# Fitting a nanobody to a mixed surface on RusA

How does a binder cover greasy side chains without stranding the polar groups between them? That is the problem at this site on RusA, a crossover junction endodeoxyribonuclease from Gammaproteobacteria. A helix and nearby strands and loops set valines and leucines beside charges, hydroxyls and exposed backbone.

The target sequence: MYRLVLPFPPSNNTYYRHVDNKVVLSKKGRLYKADVAKVLESYGYARLMIDKPVICRLELYRPDKKKKWDSDNYFKGVYDSLSHAGFWVDDHLVVESQARKMEPDGLGRVVVNVDYDMGNTF

The starting nanobody: QVQLVESGGGLVQAGDSLRLSCAASGRTQILYVMAWFRQAPGKEREFVAAIELFDGNTYYADSVRGRFTISKDNAKNTVNLRMNSLKSEDTAIYYCAAGLAGIRDIDTLERKMYYWGQGTQVTVSS

Here is the predicted structure of the unmutated complex.
């Protein structure tokens, strides 16, 4: 079981951008990825390299007061950044993803909860 | 890419109060902890107080407990240290520091700090 507090992620459409039929990492995406790597080093998880199936749950605290937004638009930035930071080998290991909108308190963040999928079979 | 700037230091008399502020700028969204450390002439730098920015949990060195109060403002970009009942032994350079992960152990906190300010002098005359 792992619990991380990361900066509030850019949405999937903001983390990537589309240029001439290519999908590339945006400036915001590059900055977020770099931030996550720093945070993971501080947790001591940067060389964890989880290689088994996991369940990932996101608790999303927006930094603003936006009322209409889709909670499922934030996985790609978080998952790609965690893969880059060496938290897990690859995000294909995530067998279940949840995202929950949390009541905003002026402090933008995402809390990432990761558990091994040891009690389930597919 | 985070900068920390302390302010509020100065010369005061024993028994006085003083308020230090630390302003964070840049990519402050990665910060989890802000803390104050101090270094008196000829001594090692020592922990003073810390606050976890999301939960508001506070921690104090025994030498300042009950006299000093650490707090954050609503923006979390500024952390304050209110110092009451100042003593001559509180004379030091006070440093603001920030870390990226939660506090597990106060004794290791200093080496977990990722960003440091330049320090502000507090001098308490008797």
């Amino acid at each position: 079981m792992y619990r991380l507090v990361l900066p509030f992620p850019p949405s999937n459409n903001t983390y990537y951008r589309h240029v001439d039929n290519k999908v590339v990492l945006s400036k915001k995406g590059r900055l977020y990825k770099a931030d996550v790597a720093k945070v993971l080093e501080s947790y001591g998880y940067a060389r964890l390299m989880i290689d088994k199936p996991v369940i990932c749950r996101l608790e999303l605290y927006r930094p603003d007061k936006k009322k209409k937004w889709d909670s499922d638009n934030y996985f790609k930035g978080v998952y790609d950044s965690l893969s880059h930071a060496g938290f897990w080998v690859d995000d294909h290991l995530v067998v279940e993803s949840q995202a929950r909108k949390m009541e905003p308190d002026g402090l933008g963040r995402v809390v990432v909860n990761v558990d091994y999928d040891m009690g389930n079979t597919f | 890419q985070v900068q920390l700037v302390e302010s509020g230091g100065g010369l005061v008399q024993a028994g006085d109060s003083l308020r230090l502020s630390c302003a964070a700028s840049g990519r402050t969204q990665i910060l989890y902890v802000m803390a104050w450390f101090r270094q008196a002439p000829g001594k090692e730098r020592e922990f003073v107080a810390a606050i976890e920015l999301f939960d508001g949990n506070t921690y104090y060195a025994d030498s300042v407990r009950g006299r000093f109060t650490i707090s954050k403002d609503n923006a979390k970009n500024t952390v304050n240290l209110r110092m009451n009942s100042l003593k001559s032994e509180d004379t030091a350079i006070y440093y603001c520091a920030a870390g990226l992960a939660g506090i597990r152990d106060i004794d290791t906190l200093e080496r977990k700090m990722y960003y440091w300010g330049q320090g502000t002098q507090v001098t308490v005359s008797s």

Every structure and effect on binding here comes from calculation, not experiment. Each mutant is built from and compared with the best design so far, and mutations carry forward only where stated.

## F54L+L100I

The binder's Phe54, in CDR2, rests on target Val5, Leu107 and Arg109, while its Leu100, in CDR3, meets target Lys38 and Val39. Can leucine and isoleucine take their places?

Result: The pair is predicted to destabilize the complex severely. No reliable pose emerges, which suggests that hydrophobicity alone is insufficient, though neither mutation can be singled out.

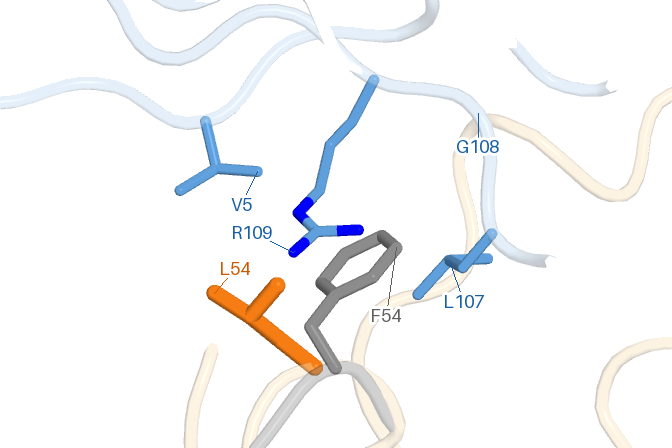
F54L near target Val5, Leu107, Gly108 and Arg109, with the old side chain gray, the new one orange and the target blue. The close-ups each come from a single predicted structure, whose polar contacts are dashed; the text follows the consensus of the predictions, so the two can differ.

## A101L+Y114I

In CDR3, Ala101 touches target Ser42 and Tyr43, and Tyr114 leans on target Lys38. What if they become leucine and isoleucine?

Result: A large predicted loss. The nanobody cannot be placed with confidence, so there are no contacts to explain it.

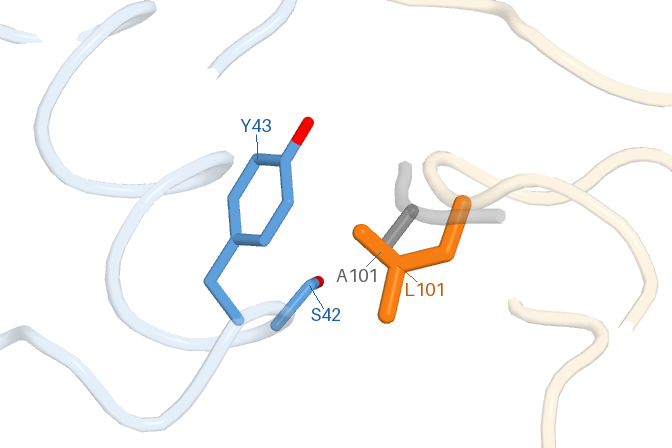
A101L beside target Ser42 and Tyr43.

## F54I+L100M

Can isoleucine replace Phe54 against target Val5, Leu107 and Arg109, while flexible methionine replaces Leu100 against target Lys38 and Val39?

Result: The calculation strongly disfavors this mutant. Its pose is again uncertain, and the original shape may matter at either position or both.

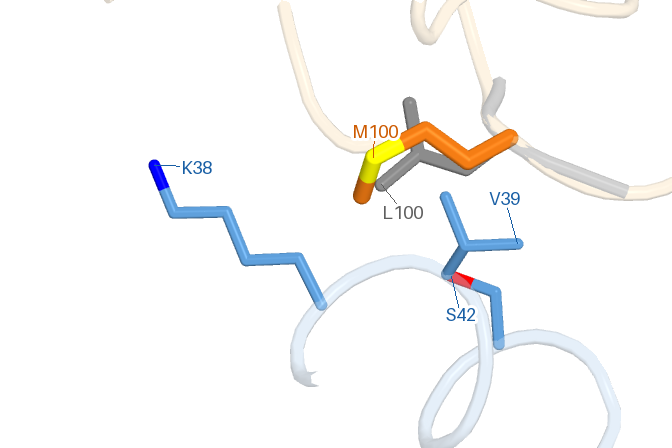
L100M laid onto the earlier design's pose, with target Lys38, Val39 and Ser42.

## A101H

Ala101 offers only a methyl side chain to target Ser42 and Tyr43. How does a polar histidine ring fare?

Result: It is predicted to stabilize the complex, and this becomes the best design so far. His101 keeps both contacts and hydrogen-bonds to the side chain and backbone of Ser42, the likely source of the gain.

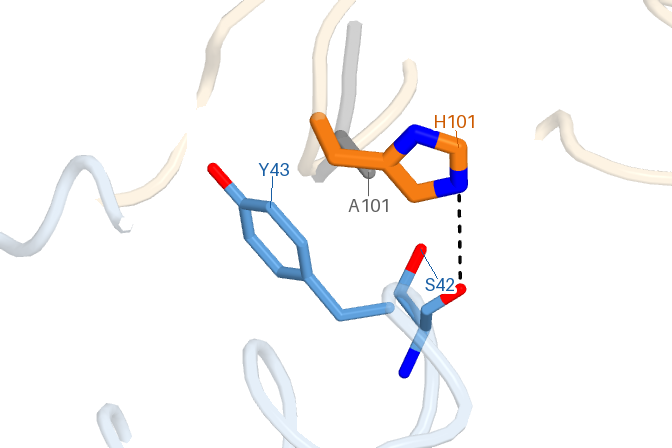
A101H with target Ser42 and Tyr43.

## Y32F

The binder's Tyr32, in CDR1, lies against target Val5. Does its hydroxyl matter?

Result: Removing it is expected to reduce affinity. Phe32 still touches Val5, so the contacts leave the loss unexplained, although a polar group may suit this spot.

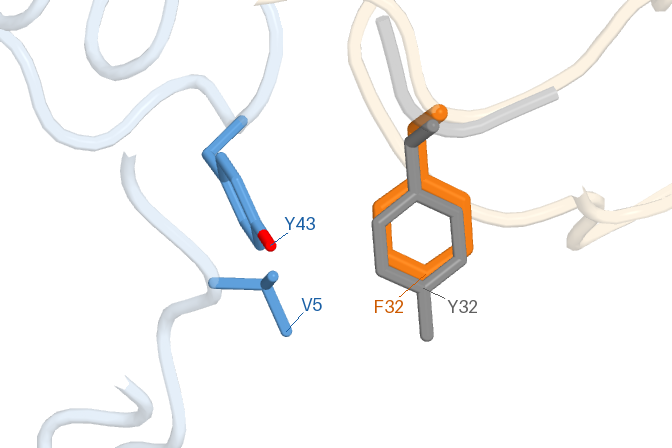
Y32F with target Val5 and Tyr43.

## H101A+R104L

His101 bonds to target Ser42, while Arg104, also in CDR3, grazes target Tyr43 and Tyr45. What happens with alanine and leucine instead?

Result: A predicted loss. Ala101 touches Tyr43 and bonds to Ser42 through its backbone, but Leu104 finds no lasting partner, and CDR1 loses packing against target Val5, Pro7 and Asp35. Undoing the histidine gain probably contributes.

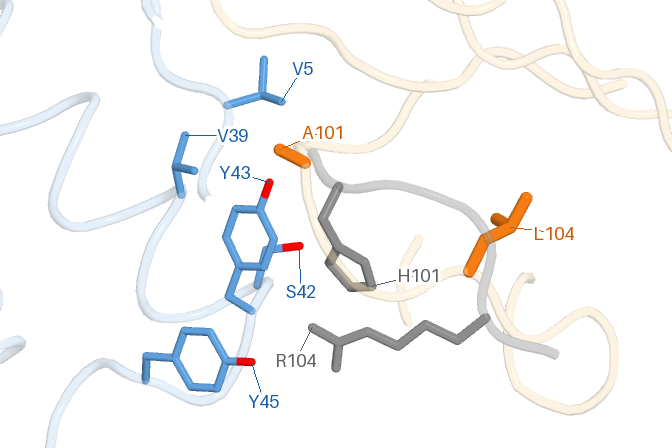
H101A+R104L with target Val5, Val39, Ser42, Tyr43 and Tyr45.

## R27M

Arg27, in CDR1, lies along target Leu31 and forms a salt bridge with target Asp35. Can methionine, long but uncharged, stand in?

Result: The swap is heavily disfavored by the calculation. No dependable pose remains, plausibly because the charge pair helps to anchor the loop.

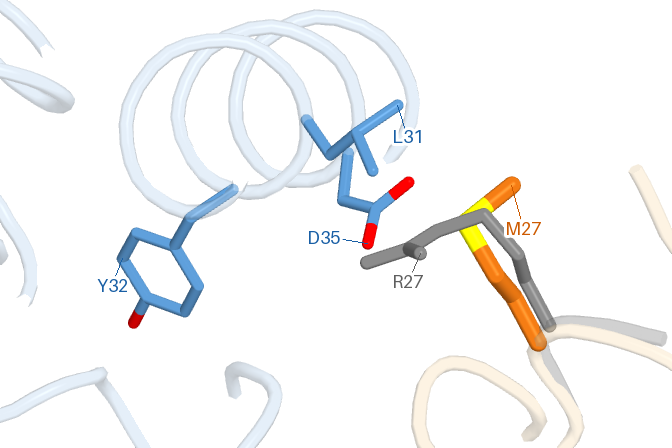
R27M laid onto the earlier design's pose, with target Leu31, Tyr32 and Asp35.

## H101A+Y114D

His101 engages target Ser42 and Tyr43, and Tyr114 covers target Lys38. What comes of restoring alanine and offering the lysine an aspartate?

Result: A steep predicted loss, with no trustworthy pose. This mutant differs from the starting nanobody only by Y114D, which suggests that aspartate cannot replace the ring's packing.

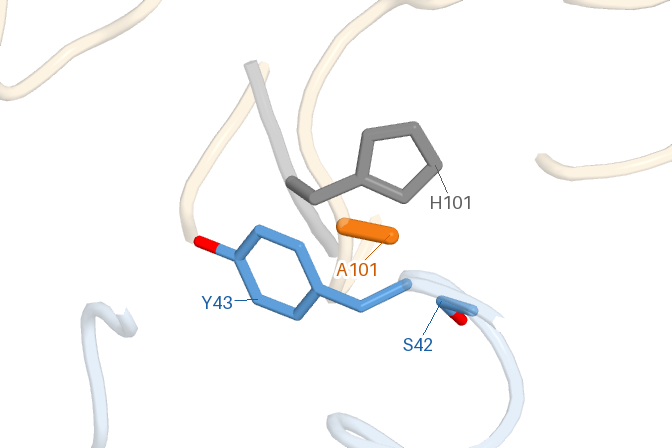
H101A beside target Ser42 and Tyr43.

## R104V

Arg104 only brushes target Tyr43 and Tyr45. What does a short, nonpolar valine do here?

Result: Predicted affinity is essentially unchanged, and arginine stays. Val104 makes no persistent contact, so this position seems to contribute little in this design.

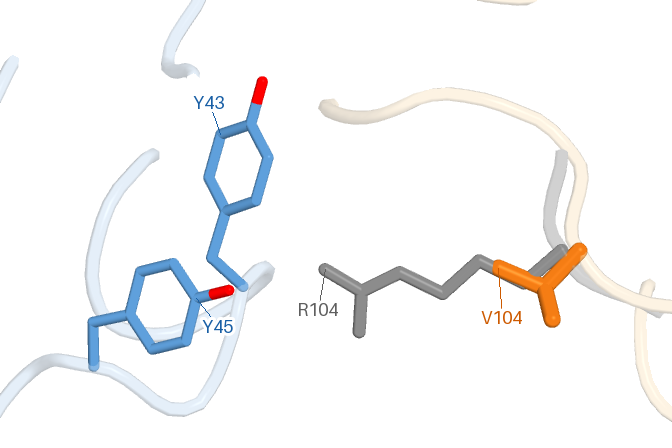
R104V with target Tyr43 and Tyr45.

## Y32Q+G102I

The binder's Tyr32 touches target Val5, while Gly102, in CDR3, has no regular partner. How do glutamine and isoleucine compare?

Result: Together they are expected to enhance affinity, and both carry forward. Gln32 contacts target Val5 and Tyr43, hydrogen-bonding to the valine's backbone and to the tyrosine, and Ile102 also settles against Tyr43. The binder's Ile30 shifts from target Pro7 to Lys38 and Val39, Arg27 loses its packing on target Asp35, and His101 loses its bond to the target backbone. The new bonds and burial probably outweigh those losses, but the credit cannot be divided between the mutations.

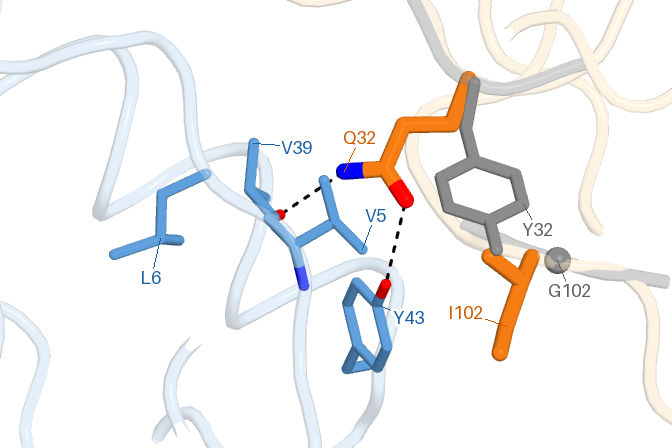
Y32Q+G102I with target Val5, Leu6, Val39 and Tyr43.

## L100F

Leu100 sits on Lys38 and Val39 of the target helix. How does a larger, aromatic side chain fit?

Result: Phenylalanine is predicted to destabilize the complex. It keeps both contacts and adds target Ser42, so the cost may lie in the ring's shape.

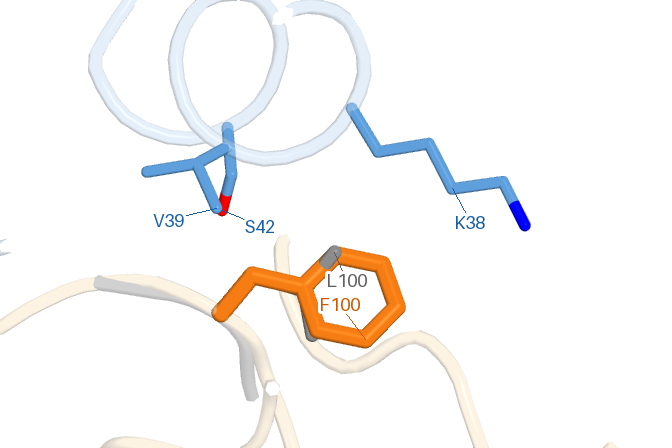
L100F with target Lys38, Val39 and Ser42.

## Q32I

Gln32 links the target's Val5 backbone and Tyr43 by hydrogen bonds. Would nonpolar isoleucine serve?

Result: A large predicted loss. Ile32 touches only Val5, and although His101 regains its bond to the target Ser42 backbone, that apparently cannot make up for the missing amide.

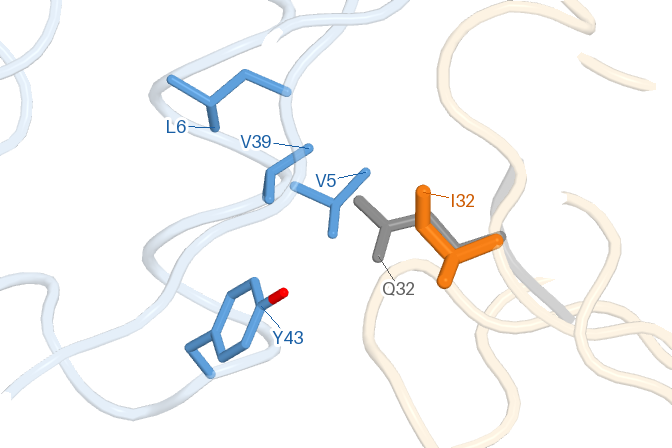
Q32I with target Val5, Leu6, Val39 and Tyr43.

## L100N

What if Leu100, against target Lys38 and Val39, becomes asparagine, similar in size but polar?

Result: This is expected to reduce affinity sharply. Asn100 merely skims the helix, Ile30 loses target Lys38, and His101 loses its bond to target Ser42. The patch seems to need nonpolar cover.

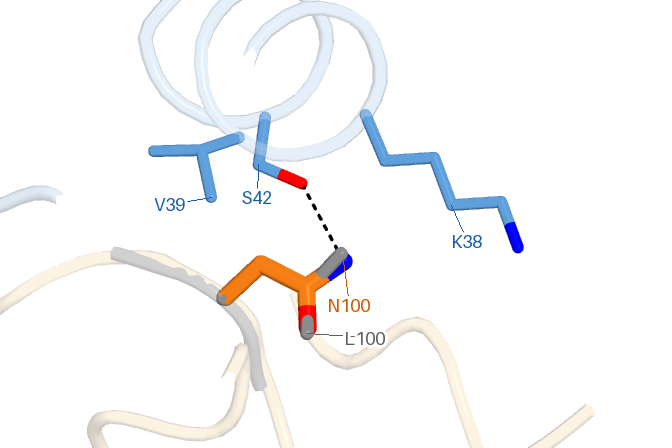
L100N with target Lys38, Val39 and Ser42.

## R27I

Arg27 now meets the target only through its salt bridge with Asp35. Can branched isoleucine take over?

Result: It is predicted to destabilize the complex greatly. Ile27 hardly reaches target Asp35 and Lys38, and Ile30 slips off Lys38. The binder's Gln29 and His101 gain hydrogen bonds to target Asp35 and Ser42, respectively, but the lost charge probably dominates, as with methionine.

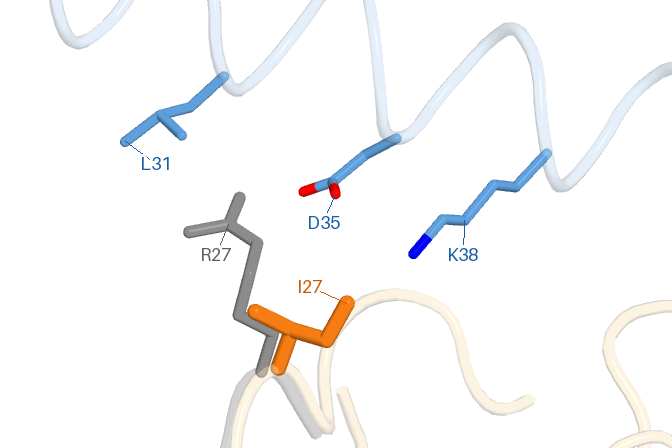
R27I with target Leu31, Asp35 and Lys38.

## H101A

His101 touches target Ser42 and Tyr43 and still bonds to the serine side chain. How does alanine compare, now that Gln32 and Ile102 are present?

Result: A predicted gain, making this the best design so far. Ala101 keeps the packing without the hydrogen bond. The contacts do not explain the reversal, but histidine had already lost its backbone bond and may no longer repay its bulk beside Ile102.

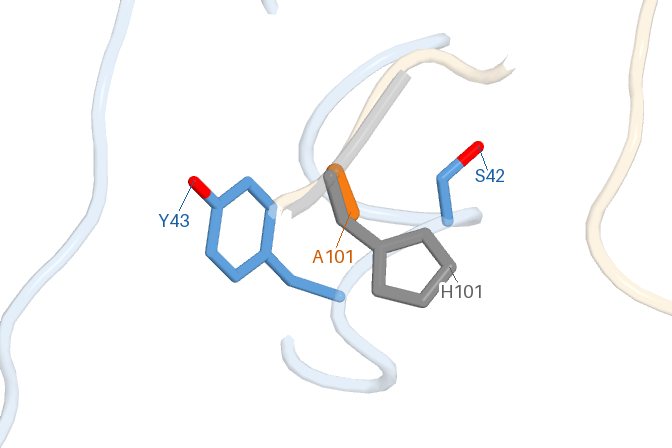
H101A with target Ser42 and Tyr43.

## L100E+Y114F

Leu100 covers target Lys38 and Val39, and Tyr114 shares that lysine. What do glutamate and phenylalanine bring?

Result: The pair is strongly disfavored by the calculation. Glu100 forms a salt bridge with Lys38 and bonds through its backbone to target Ser42, while Phe114 disengages. CDR1 gains contacts with target Pro7 and Arg109, but Ile30 leaves Lys38 and Val39, and Gln32 loses its bond to target Tyr43. The new charge pair apparently cannot pay for this disruption.

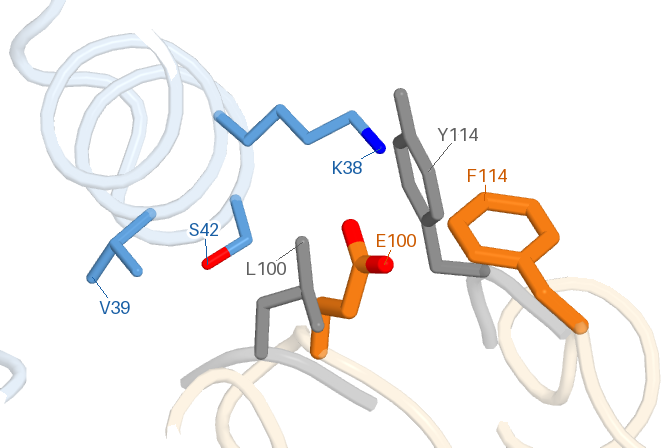
L100E+Y114F with target Lys38, Val39 and Ser42.

## Q32N

Gln32 spans target Val5 and Tyr43. Does the same amide work on a chain one carbon shorter?

Result: Asparagine is expected to reduce affinity greatly. It retains the packing and backbone bond at Val5 but loses Tyr43, suggesting that reach matters alongside polarity.

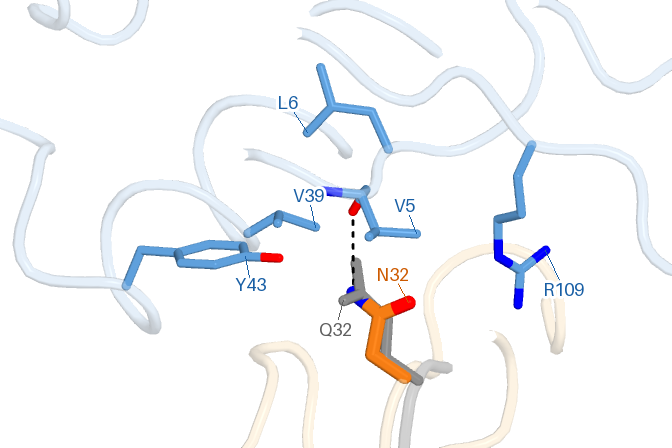
Q32N with target Val5, Leu6, Val39, Tyr43 and Arg109.

## L100Y

Can tyrosine, a ring with a polar tip, replace Leu100 on target Lys38 and Val39?

Result: A large predicted loss. Tyr100 touches the same residues, so the contacts give no reason, though its bulk and hydroxyl may both fit poorly.

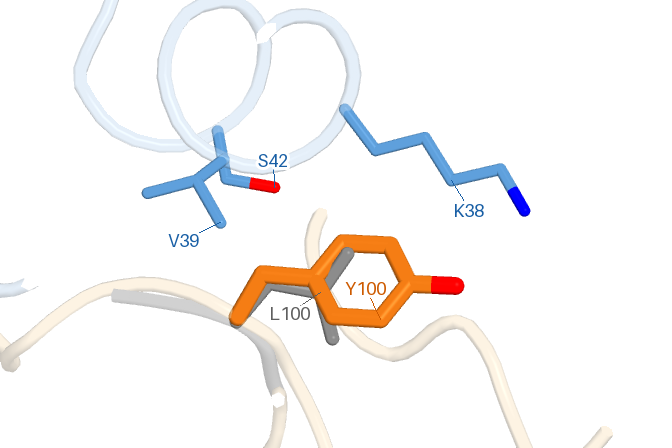
L100Y with target Lys38, Val39 and Ser42.

## The final design: Y32Q+G102I

The best design overall carries just Y32Q+G102I, since position 101 returns to alanine. It has a confidently modelled interface and shows a large predicted gain over the start.

Its sequence: QVQLVESGGGLVQAGDSLRLSCAASGRTQILQVMAWFRQAPGKEREFVAAIELFDGNTYYADSVRGRFTISKDNAKNTVNLRMNSLKSEDTAIYYCAAGLAIIRDIDTLERKMYYWGQGTQVTVSS

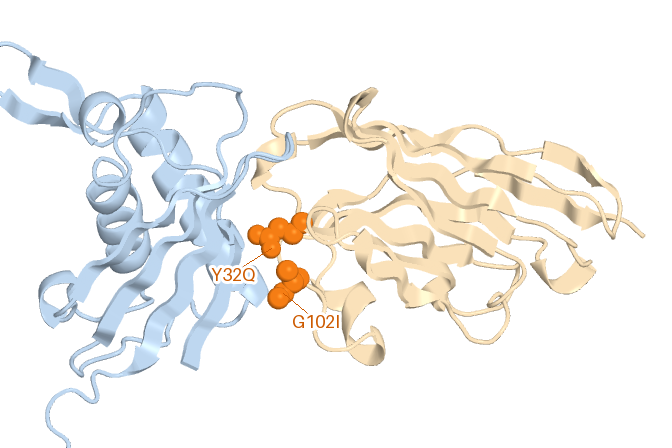
The final complex, with the target pale blue, the binder pale orange and the side chains changed by Y32Q+G102I as orange spheres.

## What this target wants

The predictions favor fitted nonpolar packing held by well-placed polar groups. Arg27 supplies a positive charge for target Asp35, and Gln32 an amide long enough to join the target's Val5 backbone and Tyr43. Leu100 and Ile30 cover target Lys38 and Val39, with Tyr114 alongside, and Ile102 rests on target Tyr43. Phe54 covers target Val5, Leu107 and Arg109, though it is never varied alone.

With Gln32 and Ile102 in place, the calculation prefers small alanine to histidine at binder position 101. Arg104 ends up hydrogen-bonded to target Tyr45 and the Tyr43 backbone, although valine is tolerated earlier.

The predictions argue against removing the binder's charge at 27, shortening or removing its amide at 32, putting aromatic or polar side chains at 100, or placing aspartate at 114. An added contact is worth little here if the side chain making it fits poorly.